Scientist: The binder covers a patch of chorismate mutase from Pseudomonadota made of arginine-rich helices and neighbouring loops.

The target is: MINAGEEVVSDVELTSLRQTIDELDEQLVILLARRFQVTEQVGRLKARQRWQAVDPEREARQRHRYLTLAGQHGLDQSLTLRIFRSIIDEVVRNHRAFIGE

The starting binder, a 93-residue minibinder, is: GEEEREEQIKDANGYVQNTIDYHAELLEIVKNKFAAAGDDEEKRKAARDELRMDYKDFLKDKKEIEKEEGVSPKLLKALDELKAEFEEVIAAN

Predicted starting complex, target first:
Amino acid sequence: MINAGEEVVSDVELTSLRQTIDELDEQLVILLARRFQVTEQVGRLKARQRWQAVDPEREARQRHRYLTLAGQHGLDQSLTLRIFRSIIDEVVRNHRAFIGE
Amino acid sequence: GEEEREEQIKDANGYVQNTIDYHAELLEIVKNKFAAAGDDEEKRKAARDELRMDYKDFLKDKKEIEKEEGVSPKLLKALDELKAEFEEVIAAN
Repeated sequence: MINAGEEVVSDVELTSLRQTIDELDEQLVILLARRFQVTEQVGRLKARQRWQAVDPEREARQRHRYLTLAGQHGLDQSLTLRIFRSIIDEVVRNHRAFIGE
Repeated sequence: GEEEREEQIKDANGYVQNTIDYHAELLEIVKNKFAAAGDDEEKRKAARDELRMDYKDFLKDKKEIEKEEGVSPKLLKALDELKAEFEEVIAAN
């Protein structure tokens, strides 16, 4: 009975942790969707002004900022760079498509 | 026309510069992880695995950049130099 009680507690704990992860995942998707909406507005502005899709000095400032945030919140900095690289690559691809319109 | 091609070349070189800076930062972070790990074998193995993954990703990006027209010779040289730096860190750890 003691071992069975410990297994039940572990199953409940695992289920609770997974539910928390699911809730966090929803918030991540919401924030990403909002971010892409704002960067779409930026991309449309760049197309109207005939600005370049890539701005290396802006990108360097962004890297510094989210590396600082990662340190402040205990998130691995390499992981943070990889995540934002994927996001920013998609943003740049979208901006290039607007210029080609 | 020619104006659109010139803008595409500038945009591509900006992307290459960003790619170089990104991989250089990843390499610097993993070097700091090796330094922080000291003799901790578990941490050293994790850093080594990360370094090897980062190197593979860097080589993939370098190969794609080398296919593009209009990439500055200075930036292509910087990619070669960064490759050598990755390999030095790999050999040392």

How does it sit?

Colleague: Its first helix runs from the target's Gln52–Val54 loop past Pro56, Arg63 and Leu81 to Asp76. Its second offers acidic side chains to target Arg82 and Arg85. All structures here, and all verdicts on binding, are computed rather than measured.

Scientist: What is the net effect of G14N with Y15G, both in the first helix?

Colleague: A predicted gain, so this becomes the reference, our best design so far. Gly14 only grazed target Val54 and Pro56, whereas Asn14 rests against both and hydrogen-bonds to the Val54 backbone. Gly15 gives up the tyrosine's hydrogen bond to target Arg85. The new backbone bond may help, but the edits can't be credited separately.

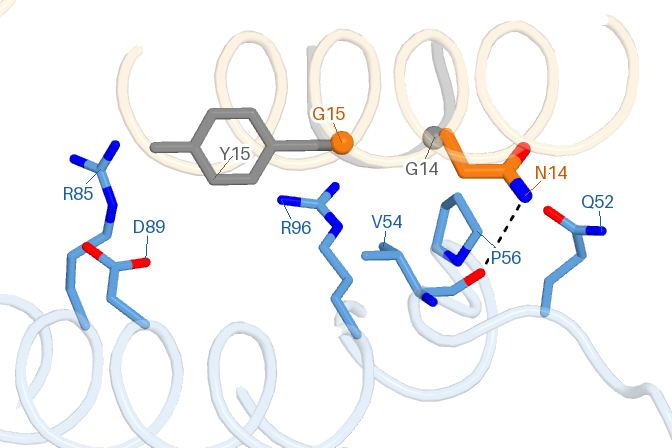
G14N and Y15G near target Val54, Pro56 and Arg85, with old side chains gray, new ones orange and target residues blue. The close-ups each come from a single predicted structure, whose polar contacts are dashed; a bond that most other predictions lack is treated as absent in the text.

Scientist: Should I expect I29F with K33L, farther along that helix, to boost binding?

Colleague: No, expect a steep decline, with no reliable pose predicted. The reference stays. Ile29 lay against target Gln77 and Leu81, and Lys33 formed a salt bridge with target Asp76. Leucine cannot make that bridge, and phenylalanine may be too bulky.

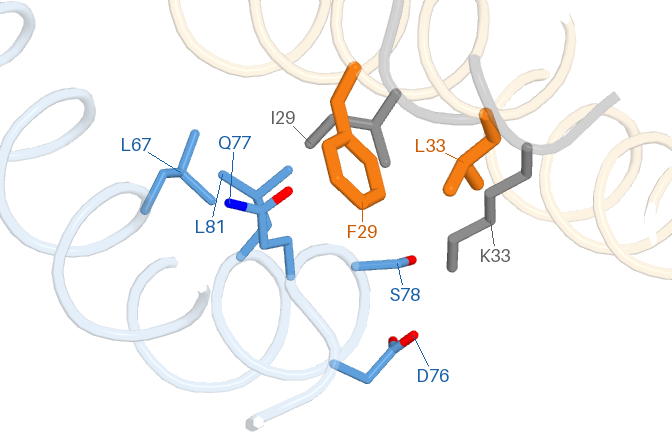
I29F and K33L near target Asp76, Gln77 and Leu81.

Scientist: What is the expected outcome of N18T?

Colleague: Likely improved, and it is carried forward. Asn18 touched target Glu59 and hydrogen-bonded to Arg63. Thr18 loses that bond but contacts both Pro56 and Glu59. Its methyl group plausibly suits the nonpolar proline ring.

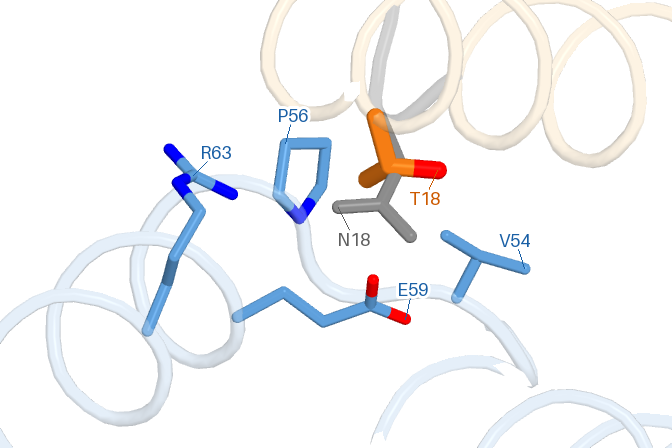
N18T beside target Pro56, Glu59 and Arg63.

Scientist: Does the L26M variant bind more tightly?

Colleague: No, about as tightly in the prediction, so we keep Leu26. Both side chains meet target Ser78 and Leu81, and methionine also reaches Arg82. Meanwhile, binder Thr18 loses target Pro56, and binder Glu50 its bridge to Arg82. Gains and losses may cancel.

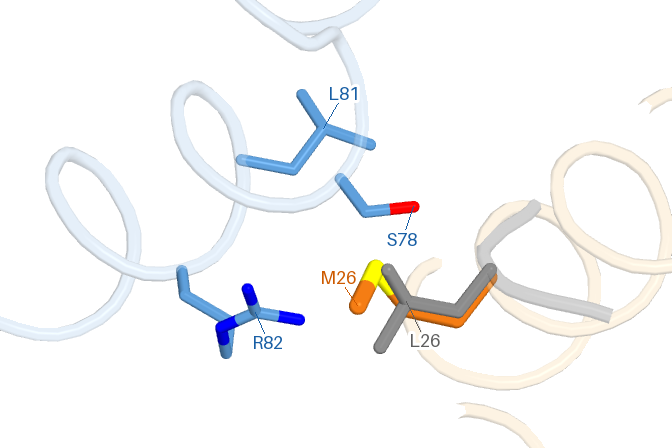
L26M beside target Ser78, Leu81 and Arg82.

Scientist: How do D11L and D54H affect the favourability of binding?

Colleague: It is computed to drop sharply, and neither is kept. In the first helix, Asp11 hydrogen-bonded to the target's Gln52–Val54 loop and paired with Arg96, where leucine merely makes nonpolar contact. In the second, His54 loses the aspartate's bridge to target Arg82, and binder Glu50's bridge goes too. Losing charge pairs at both sites probably explains it.

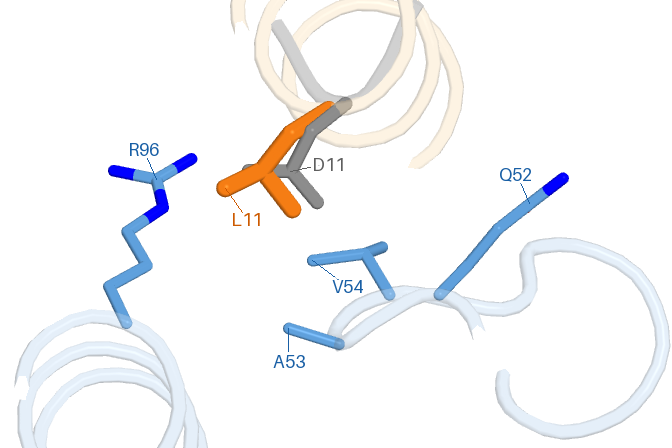
D11L beside target Gln52, Ala53, Val54 and Arg96.

Scientist: How would binding shift with T19E and D54A?

Colleague: It would likely weaken, so the reference stands. Binder position 19 only brushes target Arg85 as either residue. Ala54 has no lasting contact, and Glu50 again loses target Arg82. That suggests the arginine wants acidic partners, though this round doesn't isolate D54A.

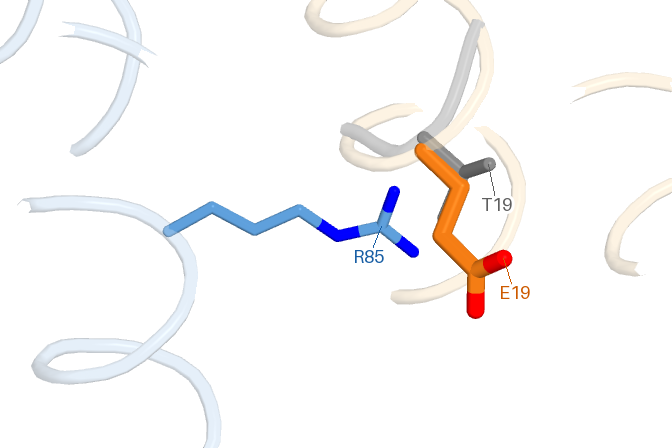
T19E near target Arg85.

Scientist: What is the net effect of D11E, D21Y, E25N and I29K?

Colleague: A large predicted loss, with no trustworthy pose, and all are dropped. In the reference, Asp11 holds the target loop, Asp21 skims Arg63, and Glu25 and Ile29 lie against Leu81 and its neighbours. Glutamate may be too long for the loop, or lysine unwelcome beside a leucine, but the cause is unresolved.

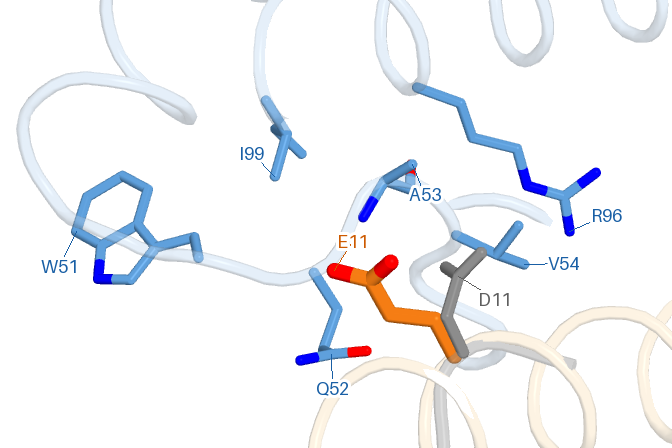
D11E, with the variant laid onto the earlier design's pose, near target Gln52, Val54 and Arg96.

Scientist: Should E7D with N14S boost binding?

Colleague: No, expect little change, and the reference stays. Asp7 loses a faint contact with target Gln52. Ser14 still sits on target Val54 and Pro56, but hydrogen-bonds to Gln52 instead of the Val54 backbone. Binder Asp11 loses its own bond to Gln52, and Thr18 its Pro56 contact. Either small polar residue seems workable at 14.

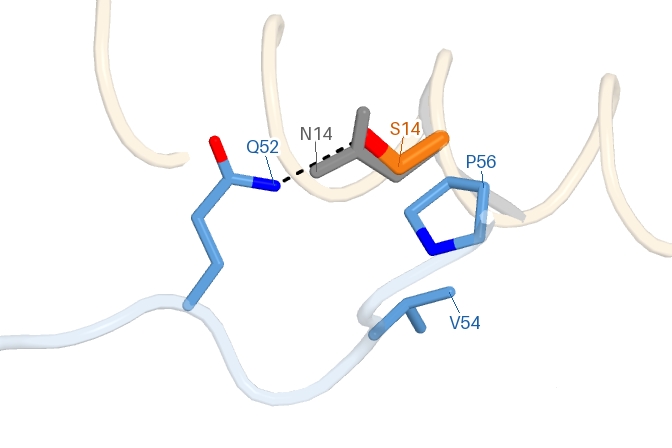
N14S beside target Gln52, Val54 and Pro56.

Scientist: What outcome is expected for Y22W?

Colleague: Likely comparable, so tyrosine stays. Tyr22 lies on target Leu81 and Arg85. Tryptophan keeps those, reaches Arg63, Tyr66, Phe84 and Ile88, and hydrogen-bonds to Glu59. There appears to be room for the larger ring, but the contacts don't explain why it brings no gain.

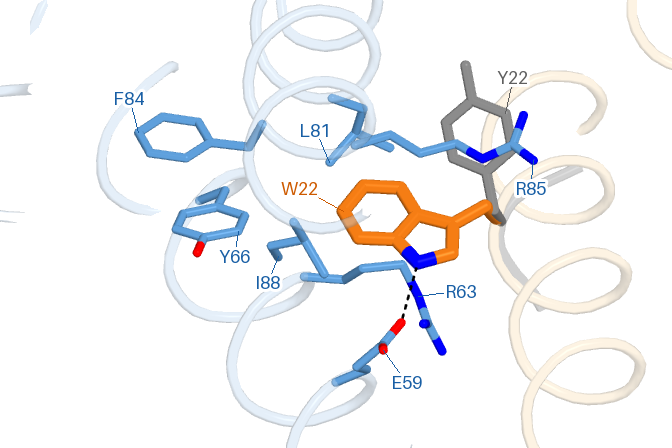
Y22W among target Glu59, Tyr66, Leu81, Phe84, Arg85 and Ile88.

Scientist: Does the E3Y variant bind more tightly?

Colleague: No, it is modelled as about equal and isn't adopted. Near the binder's N-terminus, neither side chain makes lasting contact with the target.

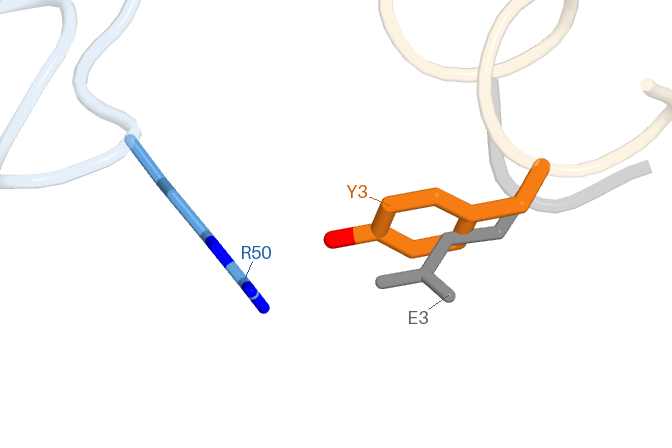
E3Y near target Arg50.

Scientist: How does D21N affect the favourability of binding?

Colleague: It is predicted to be essentially unaffected, so the reference holds. Aspartate and asparagine both just skim target Arg63, although binder Glu25 now bridges to it. The charge at 21 may count for little on so short a side chain.

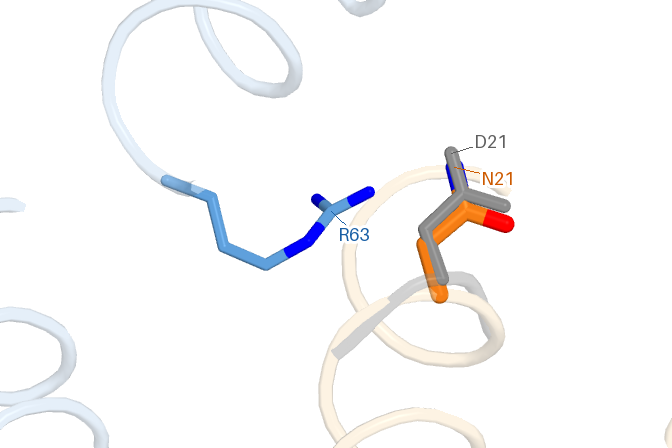
D21N near target Arg63.

Scientist: How would binding shift with E7D, D21E, E28I and S72D?

Colleague: It would probably strengthen, making this the new reference. Glu21, one methylene longer than aspartate, forms a salt bridge with target Arg63. Asp7 only grazes target Gln52, as glutamate did, while binder position 28 and loop position 72 stay clear of the target. The bridge is the most visible explanation, but it isn't tested alone.

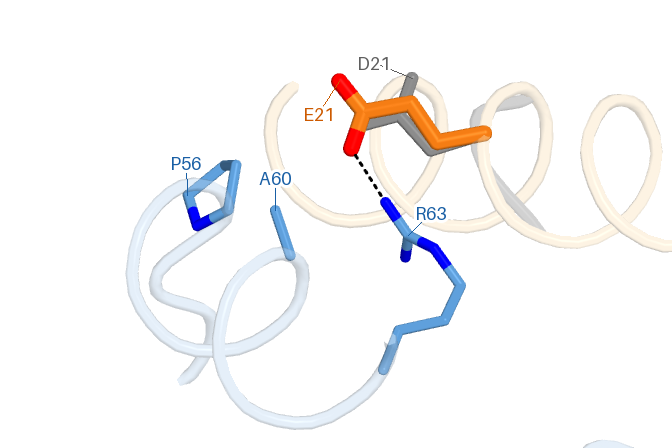
D21E beside target Pro56, Ala60 and Arg63.

Scientist: What is the net effect of Q8R?

Colleague: None to speak of is predicted, and Gln8 stays. Neither residue engages the target. Binder Gln17 slips off target Pro56 at no apparent cost.

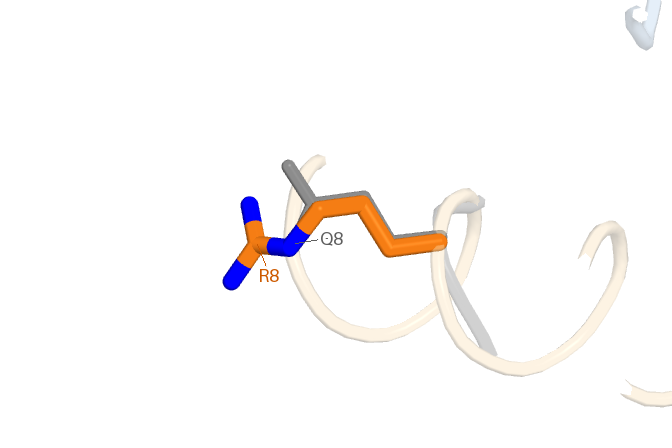
Q8R, with no target residue close enough to draw.

Scientist: Should I expect a boost from D11T, G15A, E21F and L26K?

Colleague: No, expect a severe decline, so none is kept. Thr11 bonds only to target Gln52, losing Ala53, Val54 and Arg96. Ala15, like glycine, hardly reaches the target. Phe21 gives up the Arg63 bridge. Lys26 stays on target Leu81 and hydrogen-bonds to Ser78, but brings positive charge near Arg82. Several of these changes could contribute.

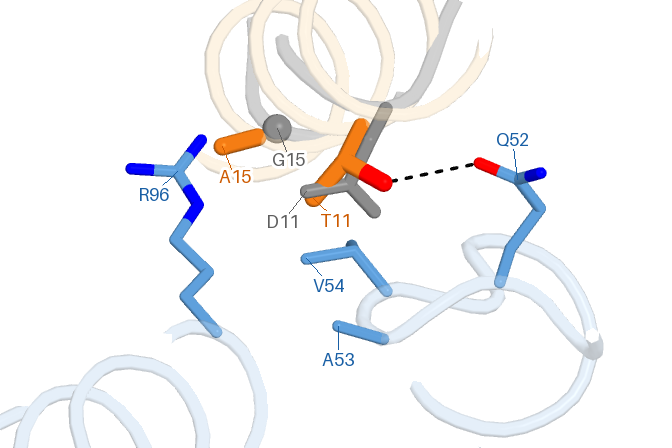
D11T and G15A near target Gln52, Ala53, Val54 and Arg96.

Scientist: What is the expected outcome of D11M, Q17E, E25D and E50A?

Colleague: Likely much impaired, leaving the reference unchanged. Met11 touches target Arg96 but loses the salt bridge and loop hydrogen bonds. Glu17 meets target Pro56 as glutamine did. Asp25 trades target Leu67 and Leu81 for a bridge to Arg63. Ala50 removes a likely repulsion from target Asp76, but also the bonds to Ser78 and Arg82. The lost polar bonds are plausible culprits.

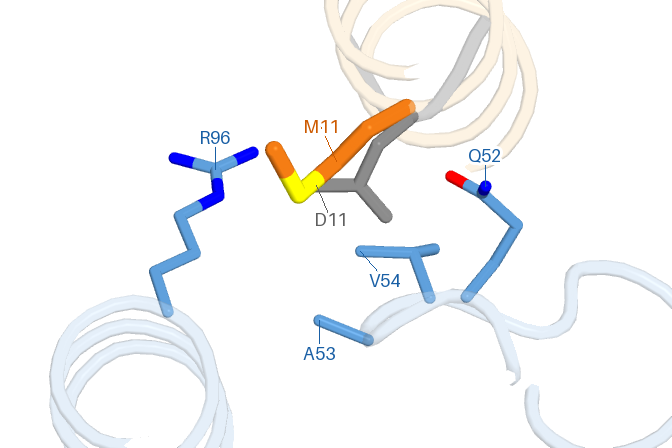
D11M beside target Gln52, Ala53, Val54 and Arg96.

Scientist: Does the N32E variant bind more tightly?

Colleague: No, about as tightly by prediction, so Asn32 remains. This first-helix position makes no sustained target contact either way.

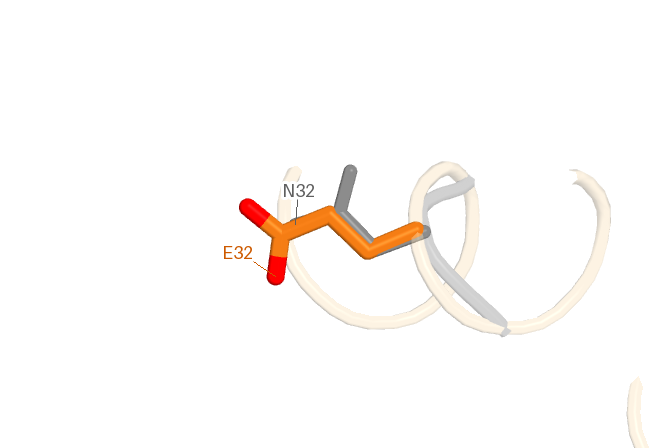
N32E, with no target residue near enough to draw.

Scientist: Which design comes out best overall?

Colleague: The one carrying E7D, G14N, Y15G, N18T, D21E, E28I and S72D. It is predicted to bind far better than the start, with a confidently modelled interface.

Its sequence is: GEEEREDQIKDANNGVQTTIEYHAELLIIVKNKFAAAGDDEEKRKAARDELRMDYKDFLKDKKEIEKEEGVDPKLLKALDELKAEFEEVIAAN

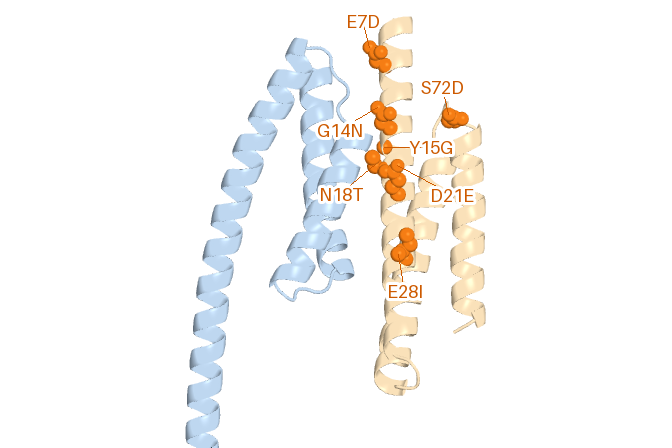
The whole final complex, with the target pale blue, the binder pale orange and side chains that differ from the start as orange spheres.

Scientist: So what does this target want from a binder?

Colleague: The predictions favor aspartate at binder position 11, bonding to the target's loop backbone and Arg96. Every variant replacing it fares much worse, though each carries other edits. They also favor a small polar residue at 14 and threonine at 18, both against target Pro56.

In the middle, the favored binder lays an aromatic ring at 22, Glu25 and a flexible hydrophobic residue at 26 over target Leu81, with Ile29 alongside. Around these, Glu21 pairs with target Arg63, Glu50 and Asp54 with Arg82, and Lys33 with Asp76. Binder Asp61 pairs with target Arg85, though no round tests it.

The predictions argue against stripping those charge pairs and, more tentatively, against lysine at 26 or 29 or phenylalanine at 29. The edits at 3, 8 and 32, away from the interface, offer no expected gain, and neither does extra contact alone.